The target is UPF0235 protein Mia14_0446.

Target sequence: MKILVSVIPNSRKSEVIKISDSSFKVKVDAPPVEGKANSRLITILSDYFNVPKSSITIVKGSLSKRKVIEIDDNILNK

Starting antibody Fv, numbered sequentially along each chain (heavy H:, light L:, target residues unprefixed): VH: QVQLQESGPGLVKPSQTLSLTCSFSGFSMDSDDFWMGWIRQPSGKGLEWLAHIDYDDDKHYNPSLKSRLTISKDTSKNQVSLKITSVTAADTAVYFCAHIRQIPPYIDYWGQGTLVTVSS VL: DIQMTQSTSSLSASVGDRVTITCRASQSVRYLLNWYQQKPGKAVKLLIYYVSRLHSGVPSRFSGSGSGTDYTLTISSLQQEDFATYFCQQDDNDIITFGQGTKLEIK

Modelled complex:
């Protein structure tokens, strides 16, 4: 499954805001230092979808606030 | 109500810098919900995106024109500006200001456009 | 960069016709594809976003479809006010590109 995610870095706490079945805003409680925000994003999405971090891949936009993320469909618990 | 109004020089000589300003009302540039940007249309031709900027000063430029473009904002005046250096006749176009949503990613408001002609 | 191609620059049709306008992408843009309408003297107007979702206030005779690299805008019963130029647009990695436009002329 591929989803579109808009990242809001430097938030006081993490939050996932569902816009549609395939579109999300994610508040990330980490600085916009590229590697840290992306790693934290994967953890936040892992918790939200209840899937392993290894099933979540940033397939486009690793350097952008707007990312395309692939999630392995076979293990979604939502 | 959202309003976008372009302001430009009308006529610019070749090799000079083209400066454009968009004054907007009906919203404030204080969130990450959108970009403000610039799109141009040469007479009888298609649309070409130039640049956009958000409240956080995150900027993106058309790669084919990036070396000639500078986008900036003045949030206290509700203005976004674009400069294009070293203009030629190919830069003659109608220039539109645009309000561009981040998600869903579409342009939801356009200005009426301002014509800029590059001529001796 | 993703290139967007509208191979038909001009199309003539009559009121009541079903009209299809095509757009081809150089790479897949499945869910980041929009359609706009431009009329002389009027602001450019969003019609469809996410390939097939109608923007608020757009008449239901407009619809969008496609996947992968091939996309269409359809007007199921053409009206007099639909005389305009139609552009497809994609937004890949914060880079926006448009198709060349298709001018729809009423016979």
């Amino acid at each position: 499954m591929k989803i579109l995610v808009s990242v809001i870095p430097n938030s006081r706490k993490s939050e996932v805001i569902k816009i549609s079945d395939s579109s999300f805003k994610v508040k990330v409680d980490a600085p916009p230092v590229e590697g840290k925000a992306n790693s934290r994003l994967i953890t936040i999405l892992s918790d939200y979808f209840n899937v392993p971090k290894s099933s979540i891949t940033i397939v486009k936009g690793s350097l952008s606030k707007r990312k395309v993320i692939e999630i392995d469909d076979n293990i979604l618990n939502k | 109500q959202v309003q976008l109004q372009e302001s430009g020089p009308g006529l610019v000589k070749p090799s000079q810098t083209l400066s454009l300003t968009c004054s907007f009302s009906g919203f404030s540039m204080d969130s990450d919900d959108f970009w403000m940007g610039w799109i141009r249309q040469p007479s009888g031709k298609g649309l070409e995106w130039l640049a956009h900027i958000d409240y956080d000063d995150d900027k993106h430029y058309n790669p084919s024109l990036k070396s000639r473009l500078t986008i900036s904002k003045d949030t206290s005046k509700n203005q976004v500006s674009l400069k294009i250096t070293s203009v030629t006749a190919a830069d003659t176009a109608v220039y539109f200001c645009a309000h561009i949503r981040q998600i869903p990613p579409y342009i939801d408001y356009w200005g009426q456009g301002t014509l800029v002609t590059v001529s001796s | 960069d993703i290139q967007m191609t509208q191979s038909t620059s001009s199309l003539s049709a009559s009121v009541g016709d079903r009209v299809t306008i095509t757009c081809r992408a150089s790479q897949s843009v499945r869910y980041l594809l929009n359609w706009y309408q431009q009329k002389p003297g009027k602001a450019v107007k969003l019609l469809i976003y996410y390939v097939s979702r109608l923007h608020s206030g757009v008449p239901s005779r407009f619809s969008g479809s496609g996947s992968g690299t091939d996309y269409t805008l359809t007007i199921s019963s053409l009206q007099q006010e639909d005389f305009a130029t139609y552009f497809c647009q994609q937004d890949d990695n914060d880079i926006i590109t448009f198709g060349q436009g298709t001018k729809l002329e009423i016979k």

All structures and outcomes here are computed rather than measured, so read every effect on binding as a prediction.

Is the effect of L:Y50H + L:D92W on affinity enhancing, neutral or detrimental?

Result: Detrimental, by prediction. The variant shrinks a ring in CDR-L2 and replaces an acid in CDR-L3 with a bulky aromatic. Neither it nor the starting design docks reliably, so contacts cannot explain the loss or assign it to either mutation.

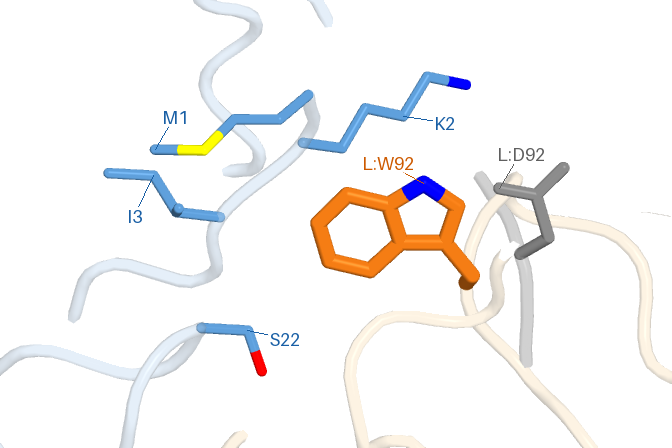
L:D92W overlaid near target Met1, Lys2, Ile3 and Ser22, with the old side chain gray, the new one orange and target residues blue. In every panel, a dashed line is a polar contact in that particular model; some don't hold up in repeat predictions, and the text doesn't count them.

Would ordering L:L32W give you a better binder than you have now?

Result: No, a worse binder is predicted. Tryptophan may be too large for this CDR-L1 position, though the binding geometry is uncertain with either residue. The starting design remains the incumbent, the best so far.

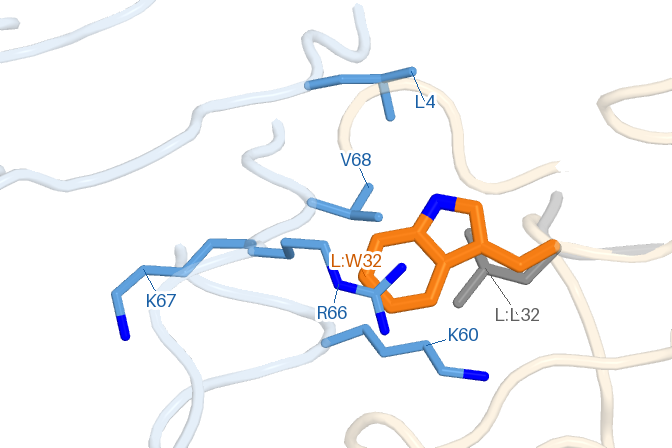
L:L32W overlaid near target Leu4, Lys60, Arg66 and Val68.

Does L:D91E compromise binding?

Result: It doesn't; it strengthens predicted binding. The complex now takes a definite pose, in which L:Glu91 of CDR-L3 forms a salt bridge with Arg66 and a backbone hydrogen bond to Lys60. The extra methylene probably brings the same negative charge within reach of the arginine. This variant becomes the incumbent.

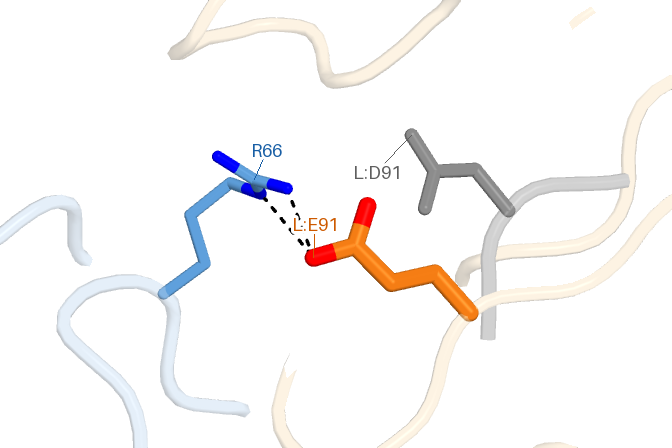
L:D91E beside target Arg66.

Could H:W35G weaken the interaction with the target?

Result: Yes, it is predicted to weaken it greatly. H:Trp35 in CDR-H1 rests against Arg66, whereas the glycine variant has no dependable pose. Removing the whole side chain probably leaves the arginine unsupported and may loosen the loop.

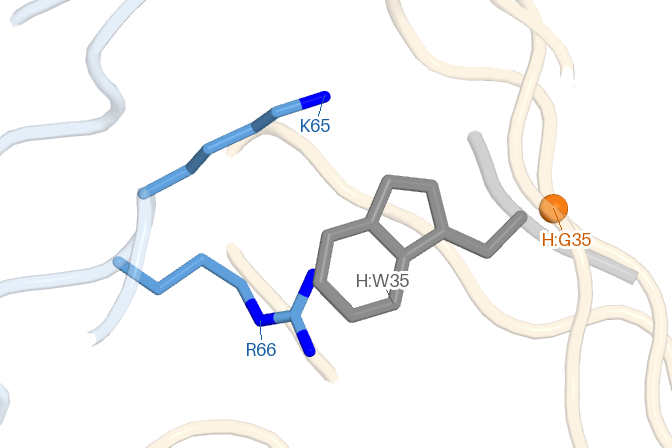
H:W35G with target Lys65 and Arg66.

Does L:Y50K leave affinity intact?

Result: No, predicted affinity drops sharply. L:Tyr50 in CDR-L2 lies against Leu4 and hydrogen-bonds to Ser23; with lysine, the docking becomes uncertain. A flexible, charged chain is likely a poor substitute for a ring covering a hydrophobic residue.

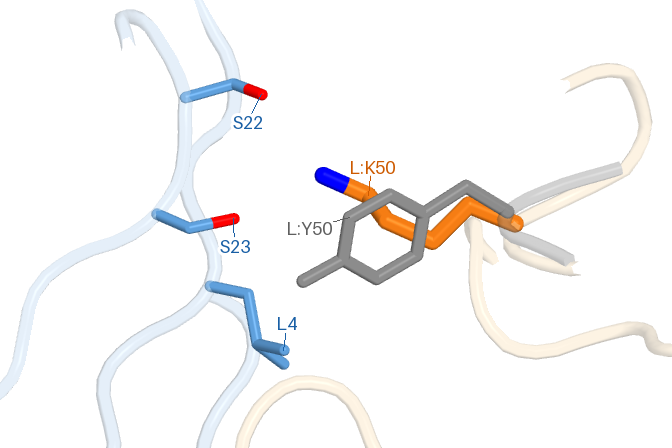
L:Y50K laid onto the incumbent's pose, with target Leu4, Ser22 and Ser23.

How would you classify L:D92A: enhancing, neutral or detrimental?

Result: Strongly detrimental to modelled affinity. L:Asp92 in CDR-L3 sits against Lys60, and the alanine variant cannot be placed with confidence. The acid plausibly offers the lysine a charge attraction that a methyl group cannot.

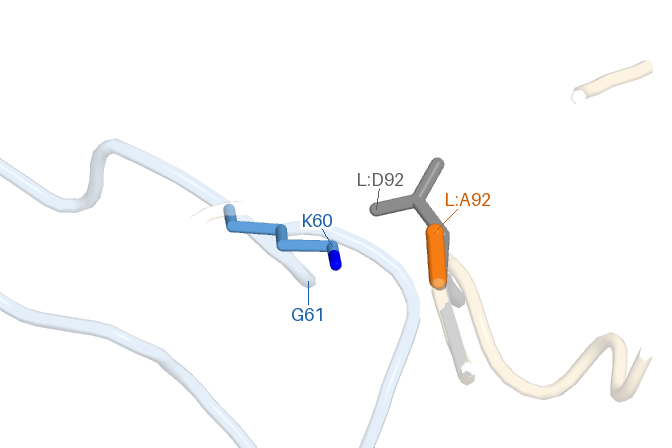
L:D92A laid onto the incumbent's pose, with target Lys60 and Gly61.

Would H:D56Y + L:V29Q give you a better binder than the incumbent?

Result: No, a much worse binder is expected. Before the change, H:Asp56 in CDR-H2 forms a salt bridge with Lys65, and L:Val29 in CDR-L1 only grazes Lys60. Afterwards no convincing pose remains. Losing the charge pair could be responsible, but so could glutamine disturbing its loop.

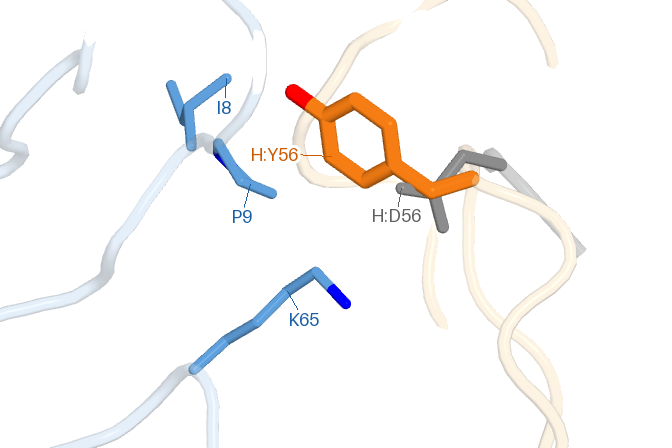
H:D56Y with target Ile8, Pro9 and Lys65.

Is binding compromised by L:E91A?

Result: Yes, predicted binding is severely compromised. Alanine removes the carboxylate that pairs with Arg66, and the pose, including its backbone bond to Lys60, is no longer trustworthy. Since aspartate also fares worse than glutamate, this position seems to need both charge and reach.

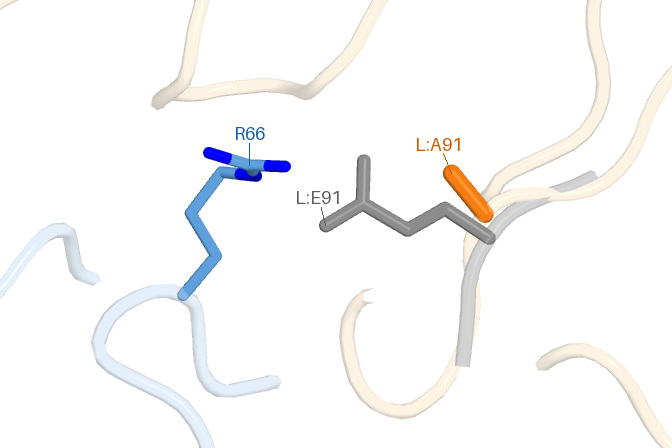
L:E91A laid onto the incumbent's pose, beside target Arg66.

Could H:P105A weaken the interaction?

Result: Yes, the modelled interaction is far weaker. H:Pro105 in CDR-H3 touches both Leu4 and Arg66, while the alanine variant finds no settled placement. The proline ring likely provides a contact surface and holds the loop in shape.

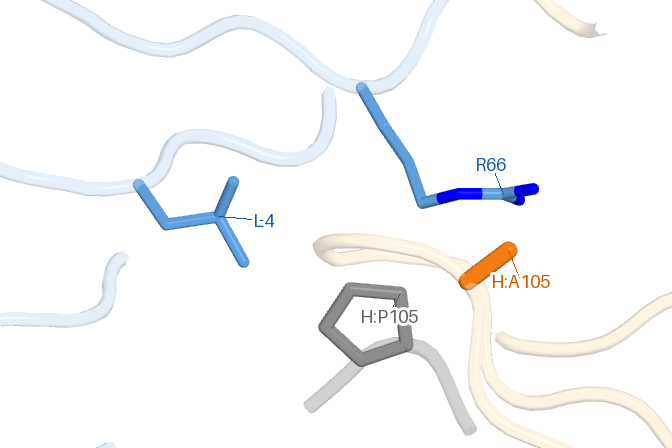
H:P105A laid onto the incumbent's pose, with target Leu4 and Arg66.

Does H:Y106A leave affinity unchanged?

Result: No, predicted affinity actually increases greatly. Neither residue at this CDR-H3 position keeps a stable contact with the target, but the surroundings shift. H:Pro104 now meets Leu4 and L:Leu32 meets Lys60. Meanwhile, H:Asp33 loses its salt bridge with Lys25, H:Gln102 its contact with Ser6, and L:Tyr31 its hydrogen bond to Ser22. Removing the ring may let the loops seat better, though the contacts alone do not explain so large a gain. This variant is the new incumbent.

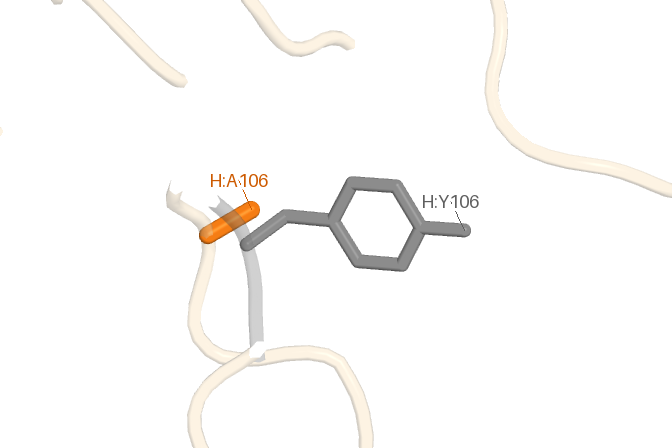
H:Y106A, with no target residue close enough to draw.

Is H:Q102V + L:Y31F enhancing, neutral or detrimental?

Result: Neutral, with about the same computed affinity. In CDR-H3, valine replaces a hydrogen bond to Arg66 with nonpolar contact. In CDR-L1, phenylalanine keeps the tyrosine's contact with Lys2 but not with Val68. Elsewhere, H:Trp35 picks up Lys65 and H:Tyr55 picks up Ile8, while H:Ile103 leaves Phe24. These trades may cancel, and the incumbent stays.

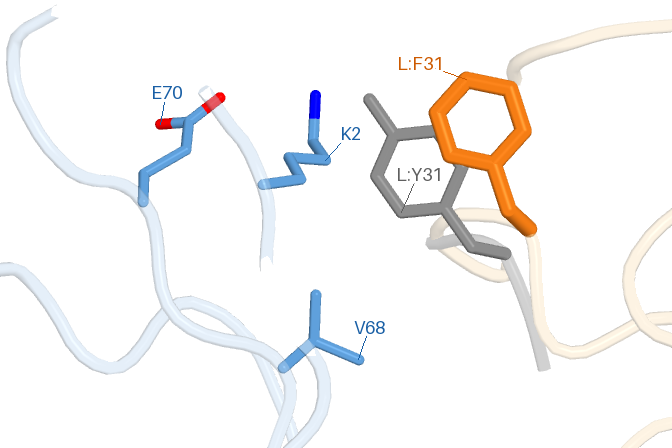
L:Y31F with target Lys2, Val68 and Glu70.

Would ordering H:W35I get you a better binder?

Result: No, a far worse binder is predicted. Tryptophan leans on Arg66, but isoleucine makes no lasting contact with the target. Hydrophobicity alone appears insufficient when the side chain cannot reach the arginine.

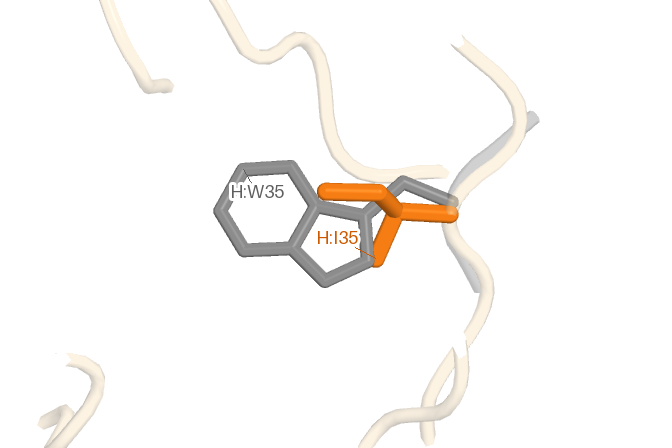
H:W35I overlaid, with no target residue close enough to draw.

Does H:W35E + L:Y31F compromise binding?

Result: It doesn't; modelled binding strengthens. H:Glu35 forms a salt bridge with Arg66 in place of the tryptophan's packing, and L:Phe31 again keeps Lys2 while giving up Val68. The new charge pair is a plausible cause, since glycine and isoleucine offer no such replacement, but neither mutation is tested alone. Both pass into the new incumbent.

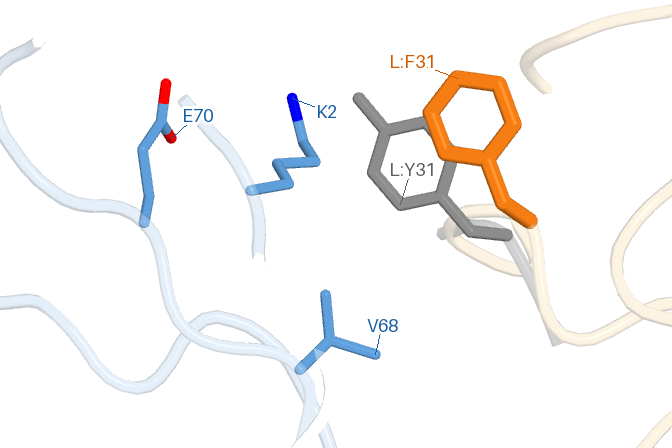
L:Y31F alongside target Lys2, Val68 and Glu70.

Could H:I100L weaken the interaction?

Result: Yes, it is expected to weaken it. H:Ile100 in CDR-H3 just brushes Arg66, and leucine holds no consistent contact. So faint a touch hardly explains the loss; isoleucine's branching near the backbone may also help shape the loop.

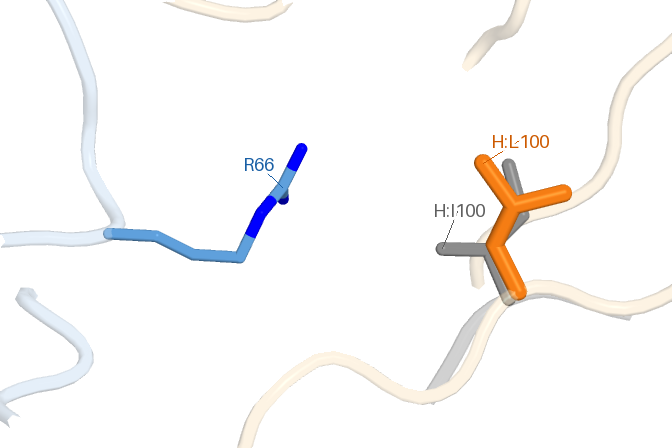
H:I100L near target Arg66.

Does affinity stay intact with L:L32R?

Result: No, computed affinity drops steeply. L:Leu32 nestles against Lys60 and Val68, and arginine leaves the pose unresolved, perhaps through its length or repulsion from the lysine. Together with the earlier tryptophan, this suggests that a medium-sized nonpolar residue fits best.

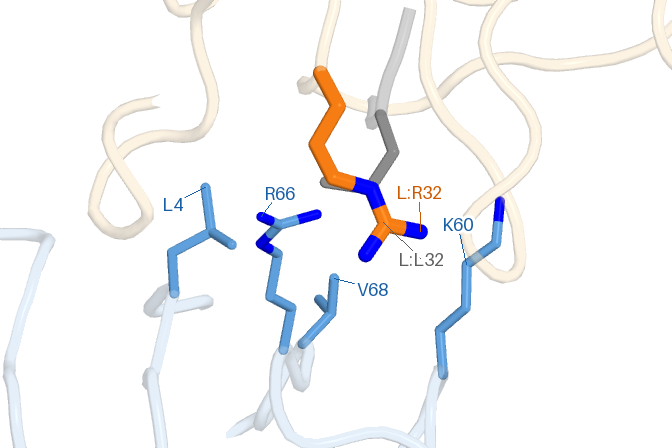
L:L32R with target Leu4, Lys60, Arg66 and Val68.

Would you call L:N93F enhancing, neutral or detrimental?

Result: Strongly detrimental to predicted affinity. L:Asn93 in CDR-L3 lies against Gly61 and Leu63 and hydrogen-bonds to the backbone of Ser62 and Leu63. Phenylalanine instead touches Lys60, Gly61, Arg66, Lys67 and Val68. L:Leu32 also moves from Lys60 and Val68 to Leu4, and H:Asp32 gains a salt bridge with Lys27. The binder appears to shift, and its new contacts probably cannot repay the lost hydrogen bonds.

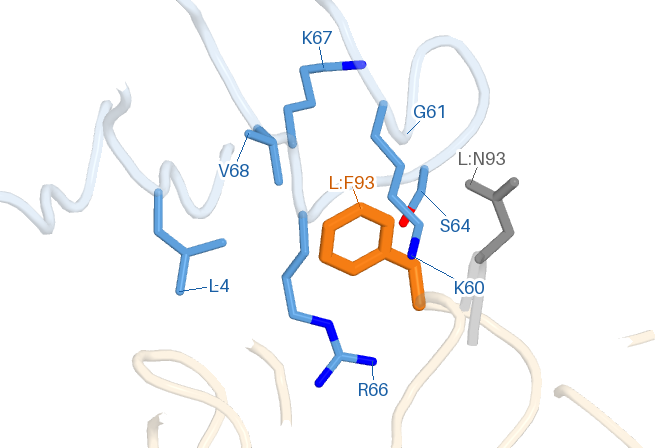
L:N93F overlaid near target Lys60, Gly61, Arg66, Lys67 and Val68.

The best design overall carries H:W35E + H:Y106A + L:Y31F + L:D91E and is predicted to bind far better than the start.

Final sequence: VH: QVQLQESGPGLVKPSQTLSLTCSFSGFSMDSDDFEMGWIRQPSGKGLEWLAHIDYDDDKHYNPSLKSRLTISKDTSKNQVSLKITSVTAADTAVYFCAHIRQIPPAIDYWGQGTLVTVSS VL: DIQMTQSTSSLSASVGDRVTITCRASQSVRFLLNWYQQKPGKAVKLLIYYVSRLHSGVPSRFSGSGSGTDYTLTISSLQQEDFATYFCQQEDNDIITFGQGTKLEIK

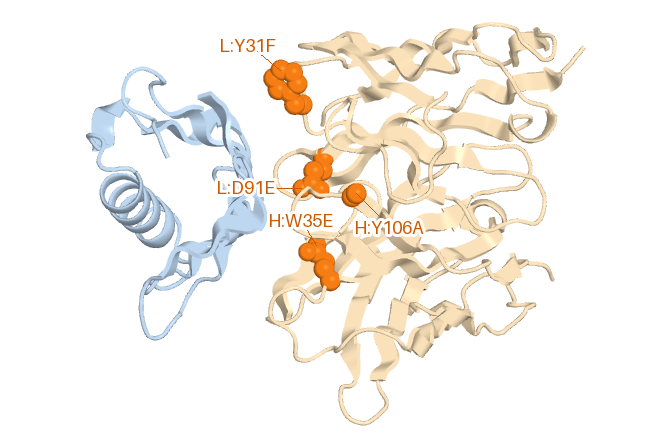
The whole final complex, with the target pale blue, the binder pale orange and side chains that differ from the start as orange spheres.

Against this target, the predictions favor acids placed within reach of its basic residues. Arg66 is central, pairing with H:Glu35, L:Glu91 and L:Asp94. Lys65 pairs with H:Asp54, H:Asp56 and H:Asp58, Lys60 with L:Asp92, and Lys25 with H:Asp32.

Beside these charges, they favor well-fitted nonpolar side chains: H:Ile103, H:Pro104 and L:Tyr50 around Leu4, H:Pro105 against Arg66, and L:Leu32 against Lys60 and Val68. They also prefer the small amide of L:Asn93 on the backbone of the target loop at Ser62 and Leu63, isoleucine at H:100, and alanine over tyrosine at H:106.

The changes they disfavor are shortening or neutralizing L:Glu91, removing the acid of L:Asp92 or the ring of H:Pro105, putting positive charge at L:32 or L:50, adding aromatic bulk at L:32 or L:93, and leaving H:35 unable to engage Arg66.